An antibody Fv against an acyl carrier protein

A helical glutamate, with small and nonpolar side chains close by, marks this site on the acyl carrier protein of Candidatus Borkfalkia ceftriaxoniphila.

Target: MEAENTVRNIVWQNCNGGEMPELDTELKDLNLDSLSFIAVIVGLEEAFGFEFKDEELNVYGYRTVRDLLSRVQKSREDITCII

Starting antibody: VH: EVQLQQSGAELVKPGASVKLSCTASGFTYTSNFAHWVKQRPEQGLEWIGRISFRYLFTKYDPKFQGKATITADTSSNTAYLQLSSLTSEDTAVYYCARRYYLEYWGQGTTLTVSS VL: DIVLTQSQKFMSTSVGDRVSVTCKASQNINSYLAWYQQKPGQSPKALIYSASNRFSGVPDRFTGSGSGTDFTLTISNVQSEDLAEYFCQQYFVQVRTFGGGTKLEIK

Folding the sequences together gives this model.
Amino acid sequence: MEAENTVRNIVWQNCNGGEMPELDTELKDLNLDSLSFIAVIVGLEEAFGFEFKDEELNVYGYRTVRDLLSRVQKSREDITCII
Amino acid sequence: EVQLQQSGAELVKPGASVKLSCTASGFTYTSNFAHWVKQRPEQGLEWIGRISFRYLFTKYDPKFQGKATITADTSSNTAYLQLSSLTSEDTAVYYCARRYYLEYWGQGTTLTVSS
Amino acid sequence: DIVLTQSQKFMSTSVGDRVSVTCKASQNINSYLAWYQQKPGQSPKALIYSASNRFSGVPDRFTGSGSGTDFTLTISNVQSEDLAEYFCQQYFVQVRTFGGGTKLEIK
Repeated sequence: MEAENTVRNIVWQNCNGGEMPELDTELKDLNLDSLSFIAVIVGLEEAFGFEFKDEELNVYGYRTVRDLLSRVQKSREDITCII
Repeated sequence: EVQLQQSGAELVKPGASVKLSCTASGFTYTSNFAHWVKQRPEQGLEWIGRISFRYLFTKYDPKFQGKATITADTSSNTAYLQLSSLTSEDTAVYYCARRYYLEYWGQGTTLTVSS
Repeated sequence: DIVLTQSQKFMSTSVGDRVSVTCKASQNINSYLAWYQQKPGQSPKALIYSASNRFSGVPDRFTGSGSGTDFTLTISNVQSEDLAEYFCQQYFVQVRTFGGGTKLEIK
């Protein structure tokens, strides 16, 4: 919930207006160019304390806002010892 | 332990320019944002802008466009704030802060603009 | 600009008391609000993010609440070391803005 809301807000901040996106919102519908997408990447890296790999910096590697959330959550699981 | 060390106090004349620095140490992961914040007793805290170290993108409060220039040197983990055409309104303490949530703050740099 | 108003500029309290610092946003900012503490002669220190989440190392007596436009930082069991100025800050939009601050005096 906290991570979900943070990802949605960071995406929204870089769409230059419009409505707060839902998790199932497709990134293509947000009119994100490559520069705006990198700004989203920067925000996510800083808010969650990790780095995307270079091959992950392509907007076409993600279909929805949920796909970004899933990538962020994977990095948090890698840091946190599970059980 | 994360530490942000800012450059020393500056006394400068109106019309001049100044470049303040902030060097970070102790980060265990890459931090992409460095923020600059101005503090005056009667105006409180004012966010000037930020830079991403990894991508060198900046964002400024429109009030500081033309006044402030934020740059970074990634090899030295140092952010810079350049202030131009100084006036008495620029007399303040300037802080750097790091991370999205402004979690780490430098000690502040006092700038005095006086003739 | 999103304006954050802290209507109480000065507050006095005593050790052991409970005090509340308020922050009102000029528009809905959901829960994208942080609280900072600045002790005399020191740099700001982060206390709360997302309106209610404490940063690591922040004592339990600091609690944040609210959403939308009305936010509160509550200090329970006030200690003498809580003498400071408290600022709210919004990060709903990219250009950050701070509240005017509330100075807490401990009797």

All structures and binding changes here are computed, and none has been measured. Numbering is sequential along each chain. Antibody residues carry VH or VL, and unmarked residues are the target's. Each mutant is built on the template, the best design so far.

At the start, VH loops surround that glutamate, E46, and reach the nonpolar I38 and V42 and the acidic E45, E51 and D54. VL lies along the helix bearing N9, W12 and Q13.

The first mutant is VH Y100->F/VL Y32->D. The VH tyrosine rests on I10, E46 and A47 and hydrogen-bonds to Q13, while the VL tyrosine touches N9 and bonds to the N5 backbone. The pair is predicted to be strongly unfavorable for binding. No reliable pose emerges, and either the lost hydroxyls or the exchange of a ring for a charge could be responsible.

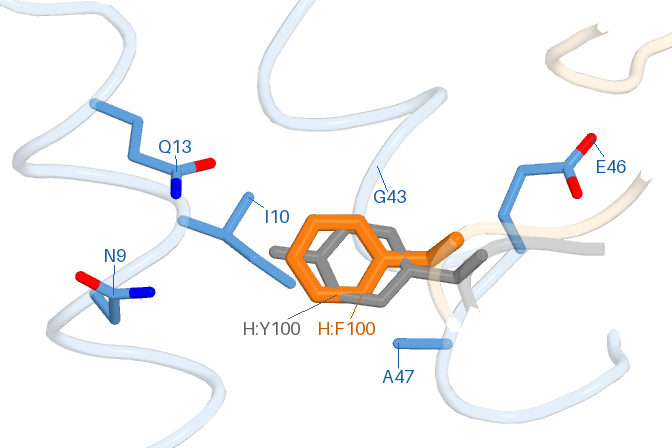
VH Y100->F near I10, Q13 and E46, with the old side chain gray, the new one orange and target residues blue. Here and below, any dashes link polar atoms that lie close in one sampled model; the text counts only contacts that most of the models share.

VH R54->Y/VH R99->L replaces two arginines. The first forms salt bridges with E45, E51 and D54, and the second bonds to the E46 backbone. This is expected to be a far poorer binder than the template. Its placement is uncertain, but removing two positive charges plausibly suits an acidic surface badly.

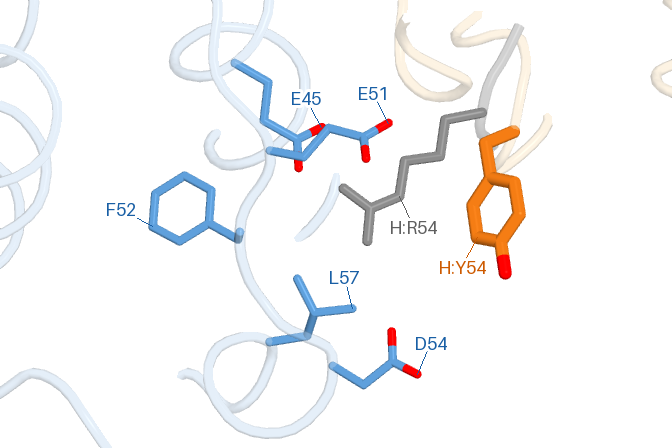
VH R54->Y near E45, E51 and D54.

VH S31->F/VH Y100->Q changes a serine bonded to E46 and the ring lying on I10 and A47. Judged against the template, it confers greatly diminished predicted binding. Without a dependable structure, crowding near E46 and lost aromatic packing remain conjectures.

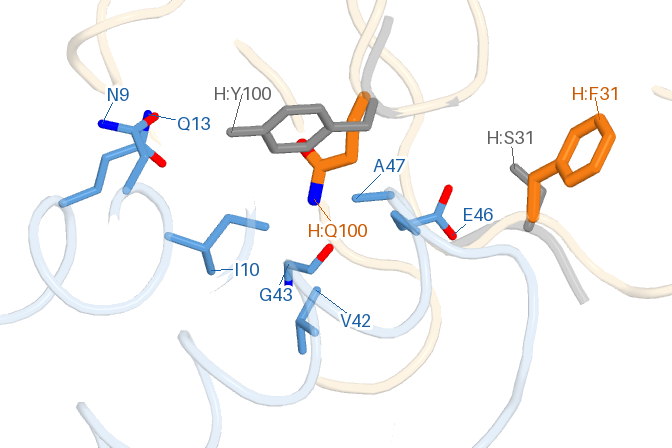
VH S31->F/VH Y100->Q laid onto the template's pose, near I10, V42 and E46.

VL Y32->F/VL F92->Y removes the hydroxyl bonded to the N5 backbone and adds one to the ring against W12. Computed binding to the target is much higher, and this mutant becomes the template. VL F32 lies against N5 and N9, while VL Y92 keeps the W12 contact and backbone bonds to N9 and Q13. VH R99 loses its bond to E46. These modest changes do not explain so large a gain, and neither edit can be credited alone.

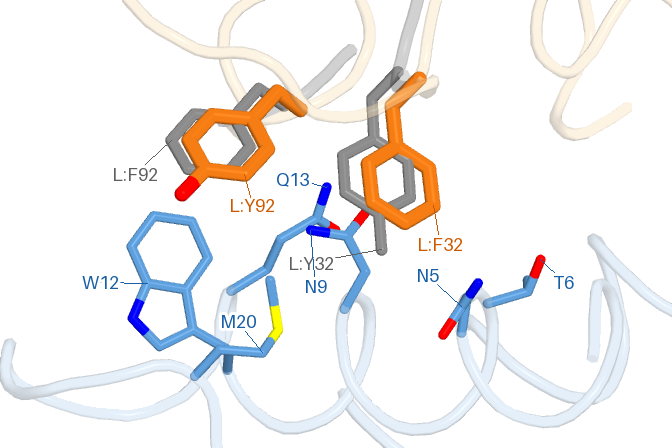
VL Y32->F/VL F92->Y near N5, N9 and W12.

VH Y100->W/VL F32->Y enlarges the ring on I10, E46 and A47 and restores the hydroxyl beside N5. The model says this greatly weakens the interface. Tryptophan adds packing with Q13 and G43, and the N5 bond returns, so extra contacts evidently need not mean a better fit.

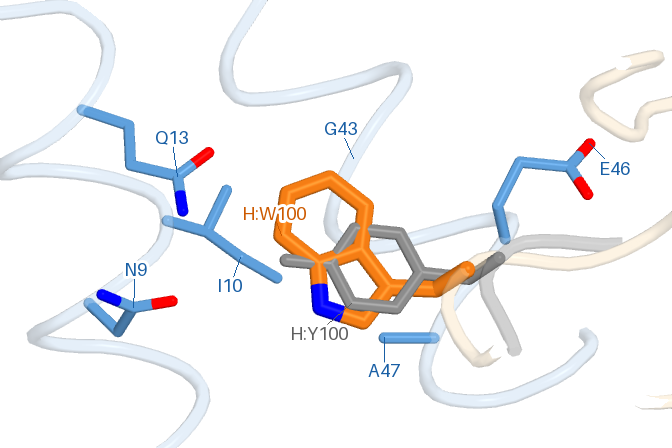
VH Y100->W near I10, Q13, G43 and E46.

VH Y100->M/VL F32->Y puts a flexible chain in place of the same CDR-H3 ring, again with tyrosine beside N5. The prediction is strongly unfavorable for binding. No pose is trustworthy. The surface at I10 and A47 may prefer tyrosine's shape, although the VL edit clouds that inference.

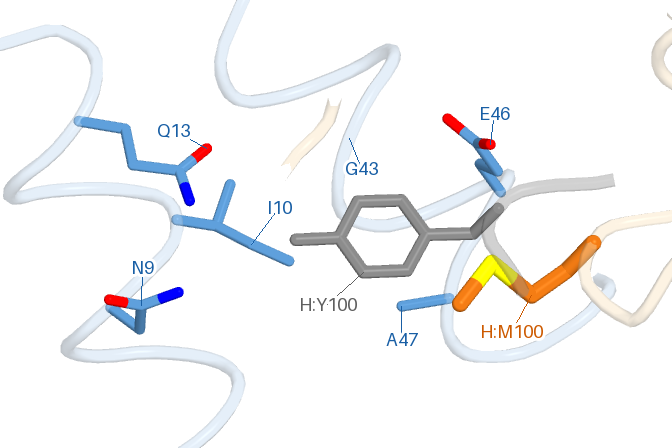
VH Y100->M near I10, E46 and A47.

VH F33->Y/VL F32->Y adds hydroxyls to two rings, one against V42 and E46, the other against N5 and N9. It is modelled as a much poorer binder than the template. The antibody shifts: VH Y33 bonds to E45, VL Y32 bonds to T6, and VH R50 pairs with E46. VH Y100 leaves I10 and A47 for G49 and F50, a displacement that the new bonds apparently cannot repay.

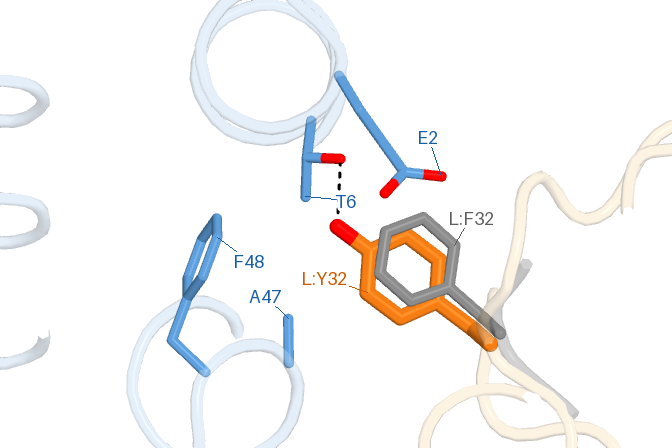
VL F32->Y near E2 and T6, with the old binder laid onto the new pose.

VH F33->I/VL F32->H replaces those same rings with a branched chain and a smaller, polar ring. Relative to the template, it confers diminished predicted binding. Both keep their packing partners, but the backbone bond from VH position 33 to E46 disappears. A poorer shape match at either site is possible.

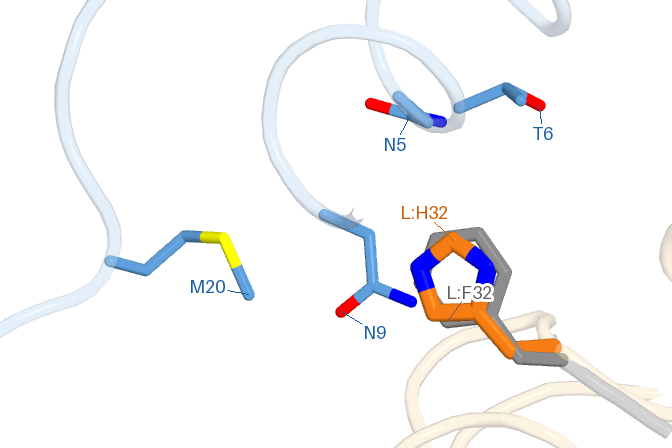
VL F32->H near N5, T6 and N9.

VH F57->V/VL V93->H alters the ring covering I38 and V42 and the valine touching W12. Here computed binding is much lower. The new residues only graze L35 and Q13, respectively, and VL Y92 loses its backbone bonds to N9 and Q13. Giving up nonpolar packing in both regions probably contributes.

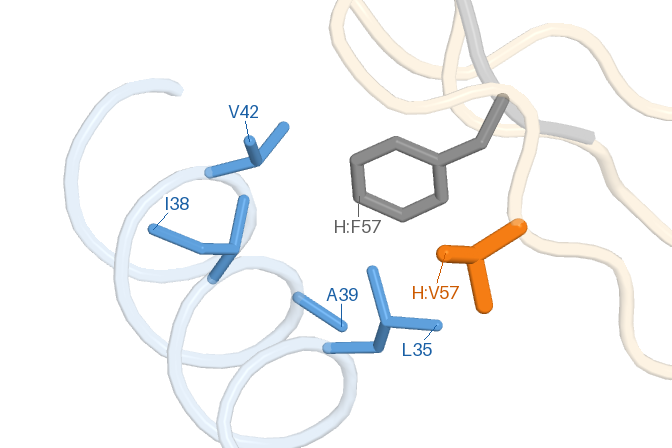
VH F57->V near L35, I38 and V42.

VH Y29->R/VL F32->Y changes a tyrosine that brushes E51 and the ring against N5 and N9. In the model, the interface weakens sharply. There is no credible pose to explain why, although every mutant restoring VL Y32 has fared badly, which casts suspicion on that hydroxyl.

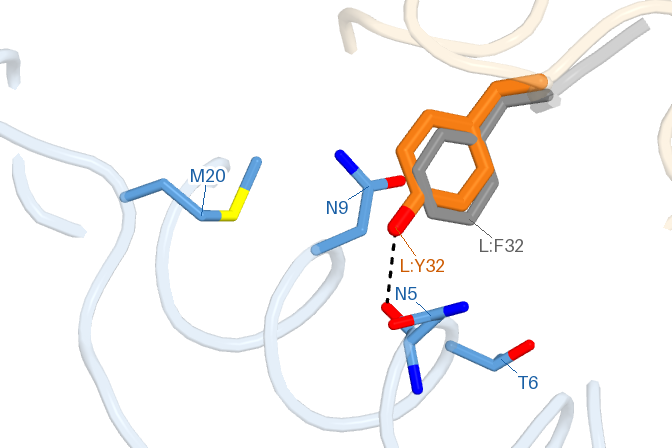
VL F32->Y near N5, N9 and M20.

VH R54->I/VL Y49->L replaces the arginine that pairs with E45 and D54 and bonds to the F52 backbone, along with a framework tyrosine just reaching E2. The combination is predicted to be unfavorable for binding. Neither new residue holds a lasting contact. Hydrogen bonds gained elsewhere seem insufficient to replace the salt bridges.

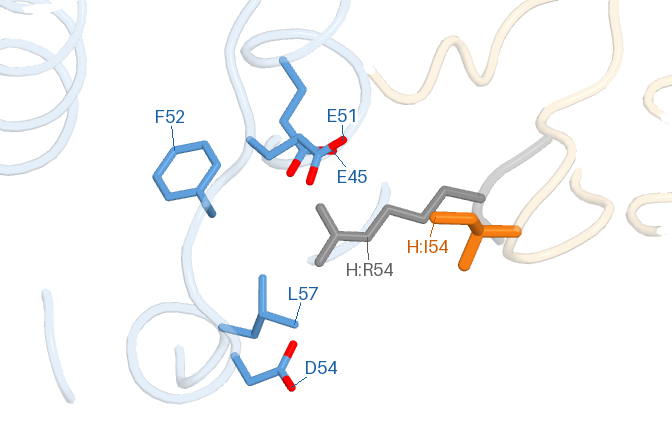
VH R54->I near E45, F52 and D54.

VH N32->D/VH F33->A changes two CDR-H1 residues that make backbone bonds to E46, the second also lying against V42. It is expected to be a better binder than the template and takes its place. The aspartate scarcely meets E46, while the alanine still packs against it. VH R50 gains a salt bridge to E46, and VH S31 bonds to the F50 backbone. Removing the ring may give the arginine access, though the edits are not tested separately.

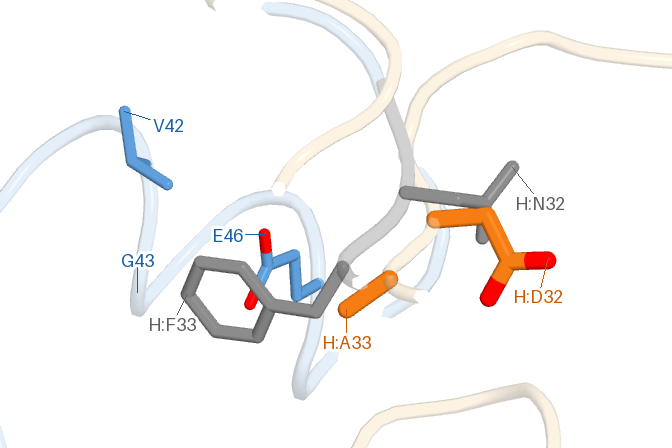
VH N32->D/VH F33->A near V42, G43 and E46.

VH S31->H/VH S52->M enlarges two serines, the first touching E45 and bonded to F50, the second skimming V42 and E46. Judged against the new template, it confers reduced computed binding. Histidine bonds to E51 and methionine meets V42, but the VH R50 salt bridge breaks and VH D32 sits close to the like-charged E46. Added bulk may upset the charge arrangement there.

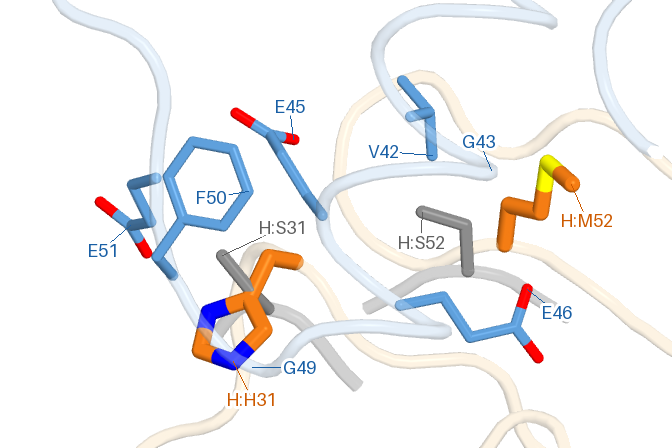
VH S31->H/VH S52->M near V42, E46, F50 and E51.

VH A33->D/VH F57->Y changes the alanine against E46 and the ring over I38 and V42. For this pair, predicted binding is lower. The aspartate brings negative charge beside E46, and the tyrosine settles on A39 instead. Both repulsion and displaced packing are plausible costs.

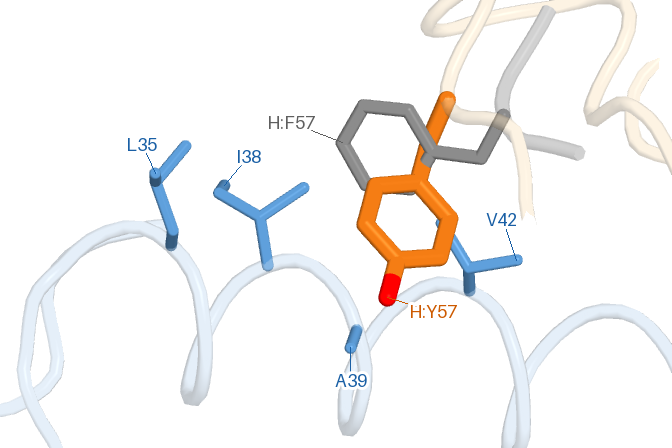
VH F57->Y near I38, A39 and V42.

VH Y55->R/VH F57->E puts charges in place of two CDR-H2 rings on V42, the first also bonded to E45 and the second touching I38. The model says this weakens the interface. Arginine meets V42 and L57 and pairs with E45, but glutamate hardly reaches the target. The new salt bridge probably cannot offset the lost aromatic cover.

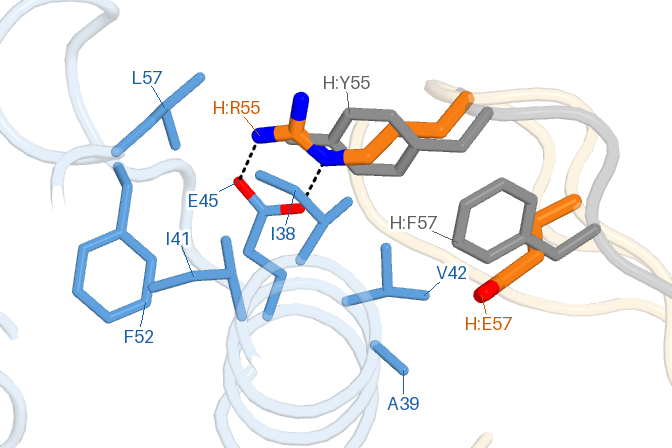
VH Y55->R/VH F57->E near I38, V42, E45 and L57.

VH S31->G/VH A33->P replaces the serine bonded to F50 and the alanine against E46. This is computed to be unfavorable for binding. Proline still touches E46, but glycine makes no persistent contact and VH T30 loses its bond to E51. Both edits alter backbone freedom and may reshape the loop.

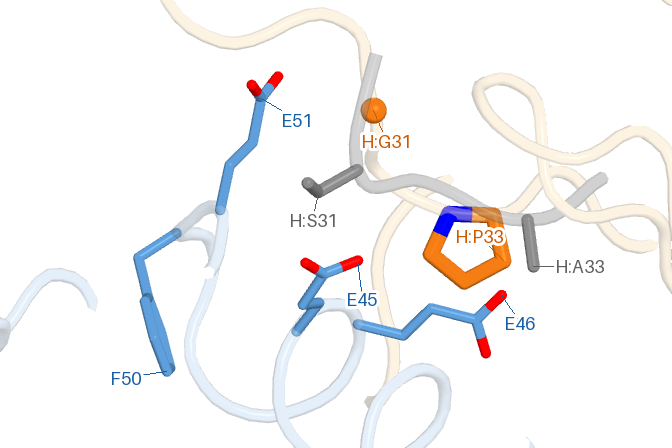
VH S31->G/VH A33->P near E45, E46, F50 and E51.

VH D32->F/VH Y101->D changes the aspartate at the fringe of E46 and the tyrosine on A47. It is predicted to be a far poorer binder than the template. Phenylalanine reaches G49 and F50, while the new aspartate merely grazes R76 and T80. VH S31 loses its F50 bond and VH R54 its E51 salt bridge, suggesting that disturbed neighbors add to the cost of the lost A47 contact.

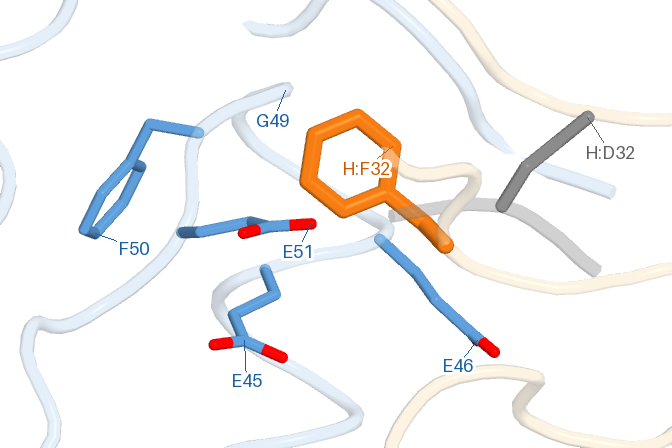
VH D32->F near E46, G49 and F50.

The best design is therefore VH N32->D/VH F33->A/VL Y32->F/VL F92->Y. It is predicted to bind far better than the start, with moderate confidence in the modelled interface.

Final antibody: VH: EVQLQQSGAELVKPGASVKLSCTASGFTYTSDAAHWVKQRPEQGLEWIGRISFRYLFTKYDPKFQGKATITADTSSNTAYLQLSSLTSEDTAVYYCARRYYLEYWGQGTTLTVSS VL: DIVLTQSQKFMSTSVGDRVSVTCKASQNINSFLAWYQQKPGQSPKALIYSASNRFSGVPDRFTGSGSGTDFTLTISNVQSEDLAEYFCQQYYVQVRTFGGGTKLEIK

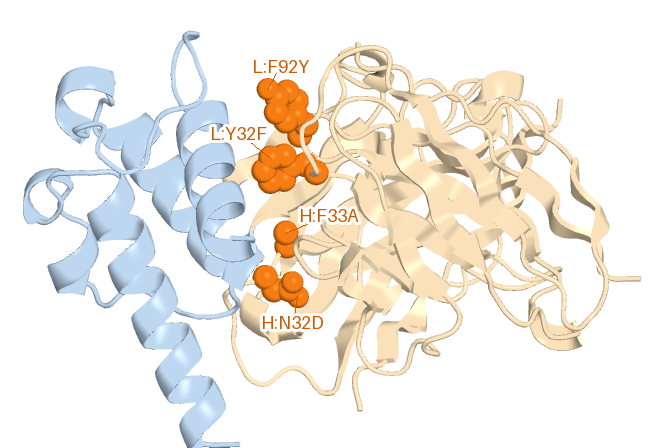
The final complex, with the target pale blue, the binder pale orange and side chains that differ from the start as orange spheres.

Because every edit has a partner, preferences at single positions are inferences. On the acidic face, the predictions favor VH R50 against E46, VH R54 against E45 and E51, and small residues nearby: VH S31 to bond to the F50 backbone, and VH A33 alongside VH D32. They favor aromatic cover from VH Y55 and VH F57 around V42, and from VH Y100 and VH Y101 around A47. Along the other helix, they favor VL F32 at N5 and N9, with VL Y92 and VL V93 on W12 and CDR-L3 backbone bonds to N9 and Q13. They disfavor crowding E46 or pressing an acid directly against it, exchanging the packing rings on V42 and A47 for charges, replacing VH Y100, and restoring the hydroxyl at VL position 32.